Client: The target is an anti-sigma factor antagonist from Planctomycetota.

Target sequence: MTERQHIVVTIIGELANVRFVDKRITDSANIEDLGEELFSLVTQDRMKHILLNFLGVEFMSSAALNKLITLDKKVKEVGGILRLCCLKDEIMEVFVLTRLNRVFDIRKTEAEALRAFGAES

Starting nanobody sequence: QVQLVQSGGGLVQAGGSLRLSCAASVRTFDNYLMGWYRQAPGKQRELVADINPFGFTFYADSGKGRFTISRDNAKNTVYLQMNRLKPEDTAVYYCHAINIFNAKNEAWGQGTQVTVSS

Co-folded model of the target and the binder:
Amino acid sequence: MTERQHIVVTIIGELANVRFVDKRITDSANIEDLGEELFSLVTQDRMKHILLNFLGVEFMSSAALNKLITLDKKVKEVGGILRLCCLKDEIMEVFVLTRLNRVFDIRKTEAEALRAFGAES
Amino acid sequence: QVQLVQSGGGLVQAGGSLRLSCAASVRTFDNYLMGWYRQAPGKQRELVADINPFGFTFYADSGKGRFTISRDNAKNTVYLQMNRLKPEDTAVYYCHAINIFNAKNEAWGQGTQVTVSS
Repeated sequence: MTERQHIVVTIIGELANVRFVDKRITDSANIEDLGEELFSLVTQDRMKHILLNFLGVEFMSSAALNKLITLDKKVKEVGGILRLCCLKDEIMEVFVLTRLNRVFDIRKTEAEALRAFGAES
Repeated sequence: QVQLVQSGGGLVQAGGSLRLSCAASVRTFDNYLMGWYRQAPGKQRELVADINPFGFTFYADSGKGRFTISRDNAKNTVYLQMNRLKPEDTAVYYCHAINIFNAKNEAWGQGTQVTVSS
């Protein structure tokens, strides 16, 4: 198992349930490492169902948001599903303003997101 | 603190085309939602189109299918290509910038007149 520095991954059946280590995701070098760790869920671990849980995340830079957009593309390319949950209001405001809330499937709570994945089966 | 300098515009006959440009004086252009608004005499300023830092676009119904917004992040510039212009498109067009992480950091360009004659 490759050790990841910027995310913590819990496998629940076919779902990768992902938490972020950092509260503020802004450092350019760390963002490249974060991107590689996220993409490896698809390219190495062959996960098709991914939940990103934003509990504890207070800020993300534009570069970090770009990595999420790229992850979404990679998940869709393999016929998978990416969902986000637990976005702090301030982060959700960024998503609404940029209309990223129309790109991503965002659920308010982890329980709601997990139920959505259960309904896919 | 953000300064927007517009160019383009002018008089054109119906069916014609114009390209508007807006250059932004910022170091972090990729933090800005860029857009074009317009205001006809006696009317409120209305959104025409915007484009976020990631390239996702939105178009108001009035110009949908005829107008194309684009951005060049290397030049800190946003463009509005307006095709098949109608007299109803006559207005002052304003470039708009807003920081997606701090909405108080907002700026408007000086405005440029677009006049479409029949």

Consultant: The structures and every shift in binding discussed here come from computation, not from measurement.

Client: The first trial makes N31Q in the nanobody's CDR1 and F101M in its CDR3. What happens?

Consultant: The pair is predicted to be very harmful. In the starting design, N31 hydrogen bonds to target S62, and F101 rests against target F59, S61, S62, L65 and V94. The variant cannot be placed reliably on the target. A longer amide may miss the hydrogen bond, and methionine may be a poor substitute for a flat ring, but their effects cannot be separated. The starting design remains our reference, the best so far.

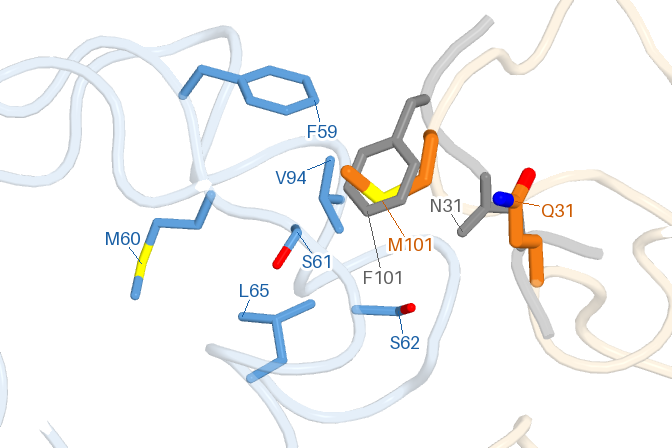
Binder substitutions F101M and N31Q near target F59, S61, S62, L65 and V94, with old side chains in gray, new ones in orange and target residues in blue. Here and below, any dashes link polar atoms that lie close in one sampled model; only those that persist from model to model count as bonds in the text.

Client: What about E106H in CDR3?

Consultant: This variant is predicted to bind more tightly. Neither side chain keeps a steady contact with the target, and binder F101 loses its contact with target S62, so the contacts do not explain the gain. E106H joins the reference.

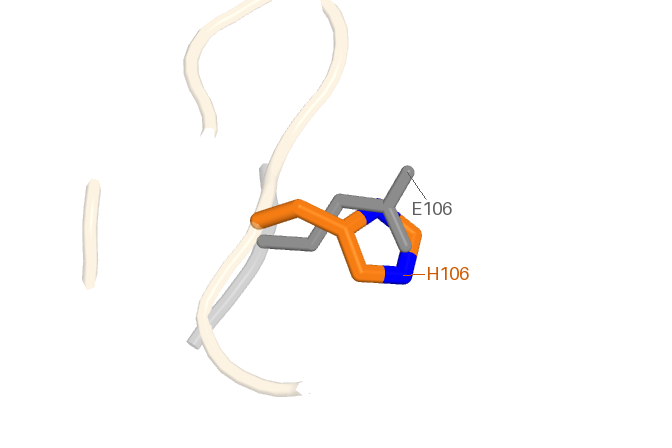
Binder substitution E106H, with no target residue near enough to draw.

Client: How does D30K in CDR1 fare?

Consultant: It is predicted to be harmful. The backbone of D30 hydrogen bonds to target S62, whereas lysine only grazes that serine. Since the bond uses the backbone, the new side chain may act indirectly, by shifting the loop. D30 stays.

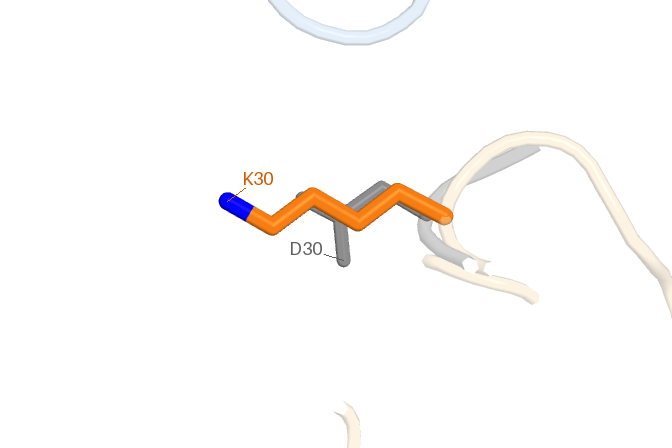
Binder substitution D30K, with no target residue within drawing range.

Client: And F54A in CDR2 together with F101W?

Consultant: Predicted binding is far weaker, so neither is kept. In the reference, F54 nestles among target S62, L65, N66, I69, T98 and L100, all in helices, while F101 covers target F59, S61, L65 and V94. The variant has no dependable binding position. Alanine probably leaves a hollow and tryptophan may crowd its site, though either alone could be responsible.

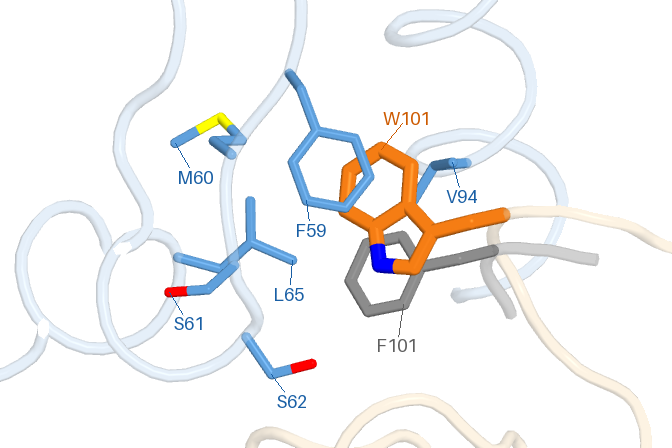
Binder substitution F101W beside target F59, M60, S61, S62, L65 and V94.

Client: Suppose those positions take F54W and F101M instead.

Consultant: That design is predicted to bind more weakly, and the reference stands. W54 meets the same target residues as phenylalanine. M101 keeps target F59 and S61 but loses L65 and V94, and binder I100 also parts from target V94. Thinner hydrophobic packing by CDR3 is a plausible cause, although tryptophan could contribute too.

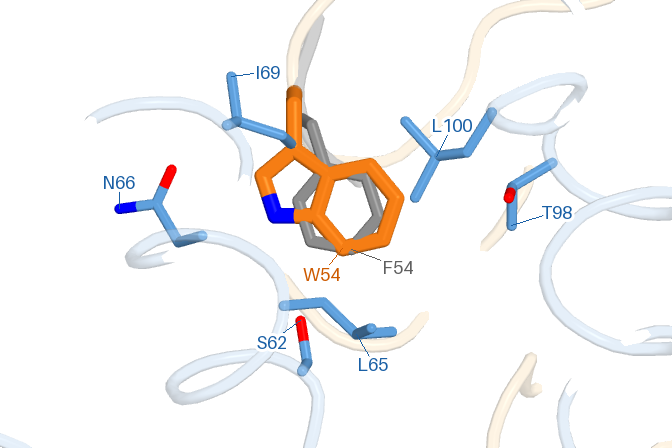
Binder substitution F54W among target S62, L65, N66, I69, T98 and L100.

Client: What does L33S in CDR1 do?

Consultant: On its own, it is predicted to be severely harmful. L33 lies against target L97, and with serine no trustworthy complex emerges. A small polar side chain presumably cannot shield that leucine from water, which suggests that even a compact hydrophobic contact can matter greatly. The reference keeps L33.

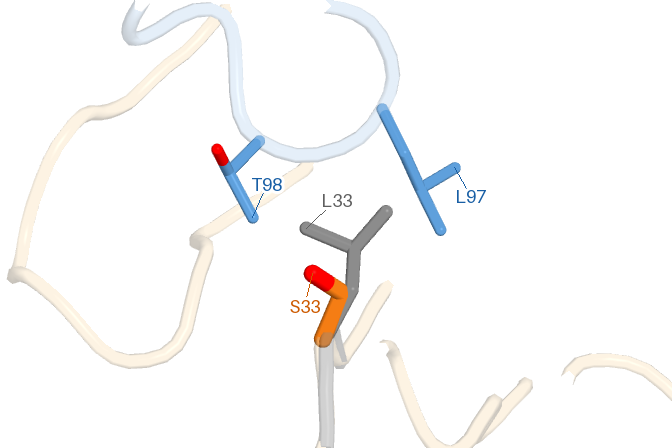
Binder substitution L33S near target L97 and T98, with the variant overlaid on the reference's pose.

Client: The next trial pairs N52D in CDR2 with F101S.

Consultant: The pair is predicted to bind much more weakly and is dropped. N52 sits against target T98 and hydrogen bonds to its backbone, while F101 covers the patch around target F59 and V94. The variant's placement is uncertain. Aspartate lacks asparagine's hydrogen-donating amide and serine removes the ring, so either could explain the loss.

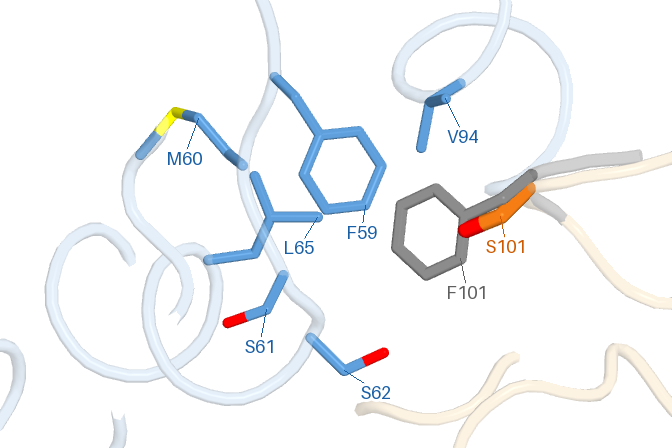
Binder substitution F101S, overlaid on the reference's pose, near target F59, M60, S61, S62, L65 and V94.

Client: What comes of F56W in CDR2?

Consultant: It is predicted to be strongly harmful, so F56 stays. Both rings contact target I69, L100 and V103, leaving no clear explanation in the contacts. Perhaps the larger ring fits that hydrophobic surface only with strain.

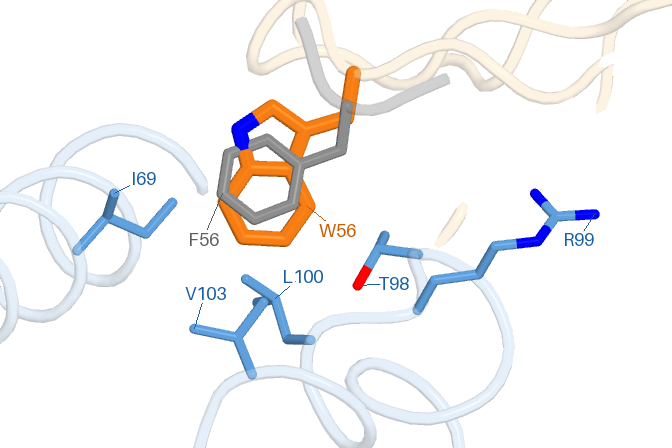
Binder substitution F56W with target I69, T98, R99, L100 and V103.

Client: And F56I at the same position?

Consultant: That is predicted to be harmless, with no gain to displace the reference. Isoleucine loses target I69 and only brushes L100 and V103. Apparently neither an aromatic ring nor close packing is essential here.

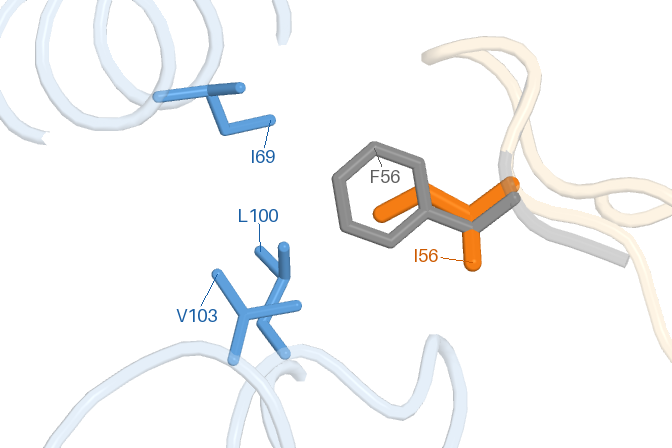
Binder substitution F56I with target I69, L100 and V103.

Client: How about F56L with F58Y, also in CDR2?

Consultant: Predicted binding is about the same, and the reference is unchanged. L56 leaves target I69, L100 and V103 to lean on target R99. Y58 lies against that arginine just as F58 does, so the added hydroxyl seems tolerable, at least in this pairing.

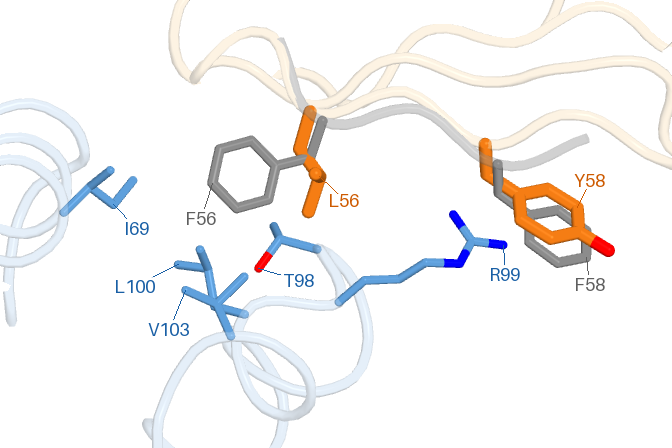
Binder substitutions F56L and F58Y with target I69, T98, R99, L100 and V103.

Client: What if F56M comes with N99F in CDR3?

Consultant: Together they are predicted to be helpful, and both enter the reference. M56 preserves the contacts with target I69, L100 and V103, while binder F99, like the asparagine before it, only skims target L97. Elsewhere, binder I98 gains contact with target L97, binder D30 loses its backbone bond to target S62, and binder F101 loses target L65. Flexible methionine may suit its patch, or CDR3 may settle better around the target's L97, but neither substitution can be credited alone.

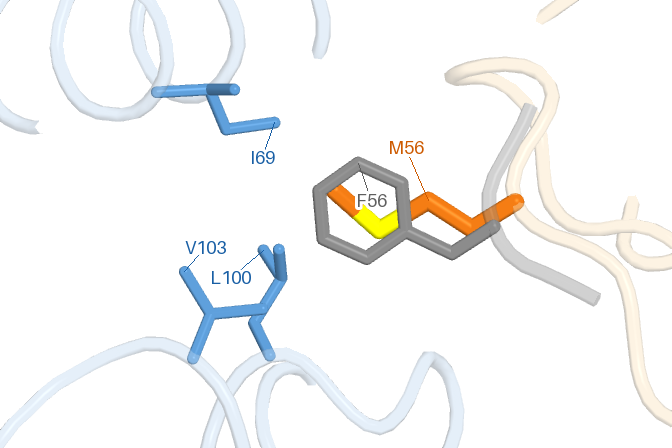
Binder substitution F56M against target I69, L100 and V103.

Client: What is the result for T28D and N31D in CDR1?

Consultant: Tighter binding is predicted, making this the new reference. Binder position 28 has no lasting target contact before or after, and D31 hydrogen bonds to target S62 as N31 does. A carboxylate may accept the serine's hydrogen bond more effectively at the same reach, but the contacts are unchanged and T28D may also matter.

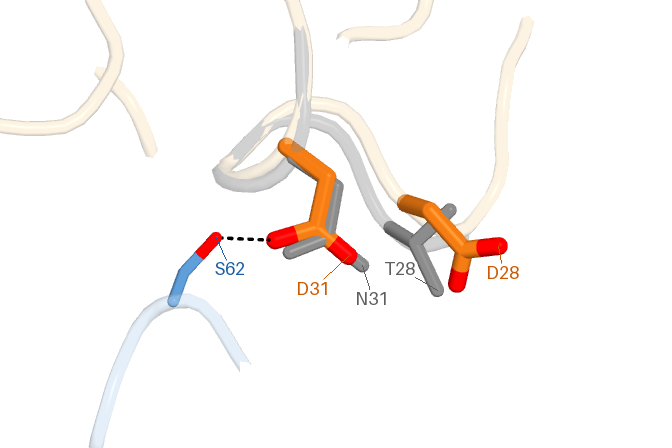
Binder substitutions N31D and T28D with target S62.

Client: Does F58W change anything?

Consultant: It is predicted to be neutral and is not carried forward. Tryptophan rests on target R99 as phenylalanine does. Aromatic faces pair well with arginine's flat, charged group, and every ring tried here seems adequate.

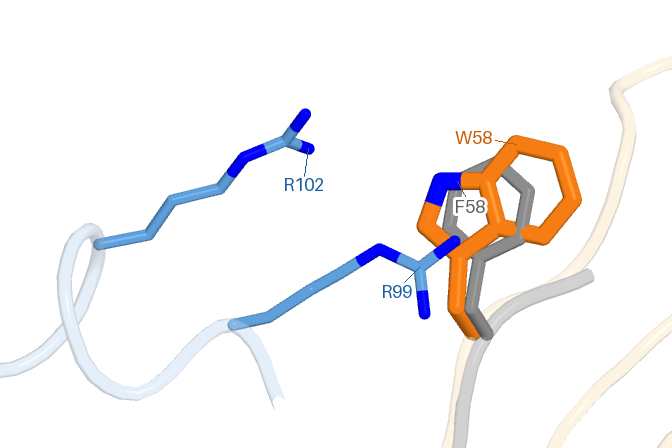
Binder substitution F58W beside target R99 and R102.

Client: What about D31T?

Consultant: The variant is predicted to bind more weakly, so D31 remains. Aspartate's hydrogen bond to target S62 gives way to a glancing contact. Threonine is polar too, but its hydroxyl sits closer to the backbone and may not reach.

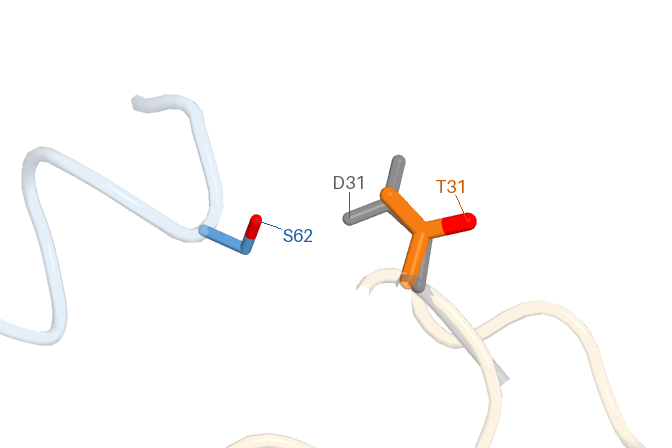
Binder substitution D31T next to target S62.

Client: How does P53N in CDR2 turn out?

Consultant: This substitution is predicted to be harmful and is left out. P53 lightly touches target S62 and T98. Asparagine adds a hydrogen bond to that serine, but binder F54 loses contact with target T98. Proline's rigidity may hold the neighbouring ring in place, a role seemingly worth more than the new bond.

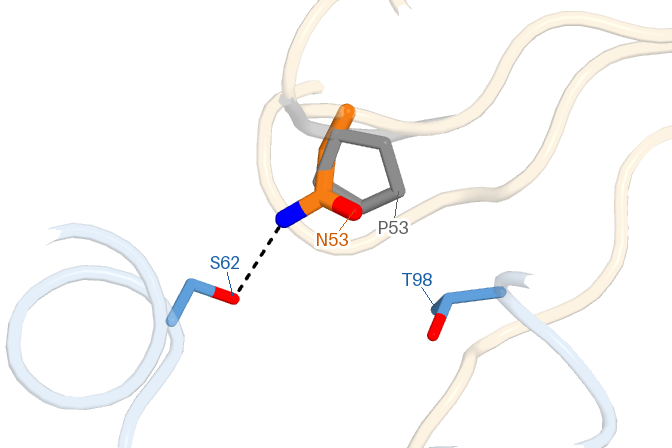
Binder substitution P53N with target S62 and T98.

Client: And D31L combined with F54M?

Consultant: Much weaker binding is predicted, and the reference holds. There, D31 bonds to target S62 and F54 fills the site around target L65, I69 and L100, whereas the variant finds no convincing placement. Leucine's side chain cannot hydrogen bond and methionine lacks the ring's broad face, so both may contribute.

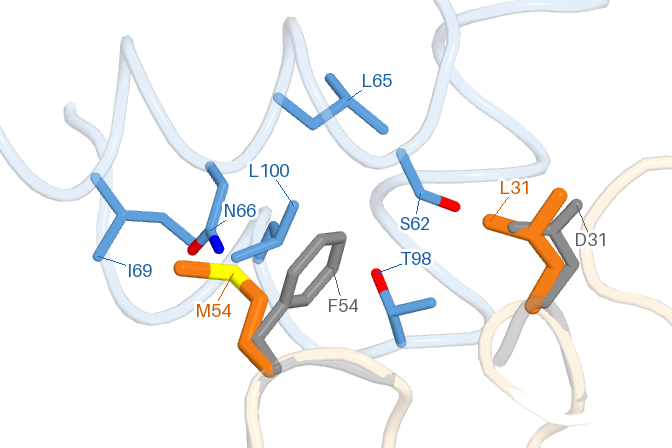
Binder substitutions F54M and D31L, overlaid on the reference's pose, among target S62, L65, N66, I69, T98 and L100.

Client: Which design is best overall?

Consultant: The one carrying T28D, N31D, F56M, N99F and E106H. It is predicted to bind far more tightly than the start, and its interface is modelled with confidence.

Final sequence: QVQLVQSGGGLVQAGGSLRLSCAASVRDFDDYLMGWYRQAPGKQRELVADINPFGMTFYADSGKGRFTISRDNAKNTVYLQMNRLKPEDTAVYYCHAIFIFNAKNHAWGQGTQVTVSS

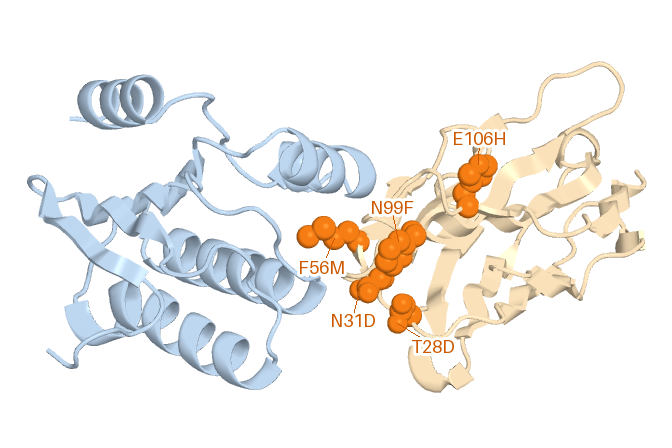
The whole final complex, with the target in pale blue, the binder in pale orange and side chains that differ from the start as orange spheres.

Client: So what does this target want from a binder?

Consultant: The predictions favor a hydrophobic core with well-placed polar contacts. Binder F54 sits against the helical surface around target L65, I69 and L100, and binder F101 covers target F59, S61 and V94. Phenylalanine is favored at both, although each is only ever replaced alongside another substitution. The binder's aliphatic L33, I98 and I100 gather around target L97.

On the polar side, binder D31 hydrogen bonds to target S62, binder N52 bonds to the backbone of target T98, and binder D50, never varied, forms a salt bridge with target R99. That arginine accepts various aromatic rings at binder position 58. Binder position 56 suits a hydrophobic side chain no larger than phenylalanine, and histidine is favored over glutamate at 106 for reasons the contacts do not reveal.

In the binder, the predictions argue against serine at 33, tryptophan at 56, lysine at 30, threonine at 31 and trading the proline at 53 for asparagine, even though that adds a hydrogen bond.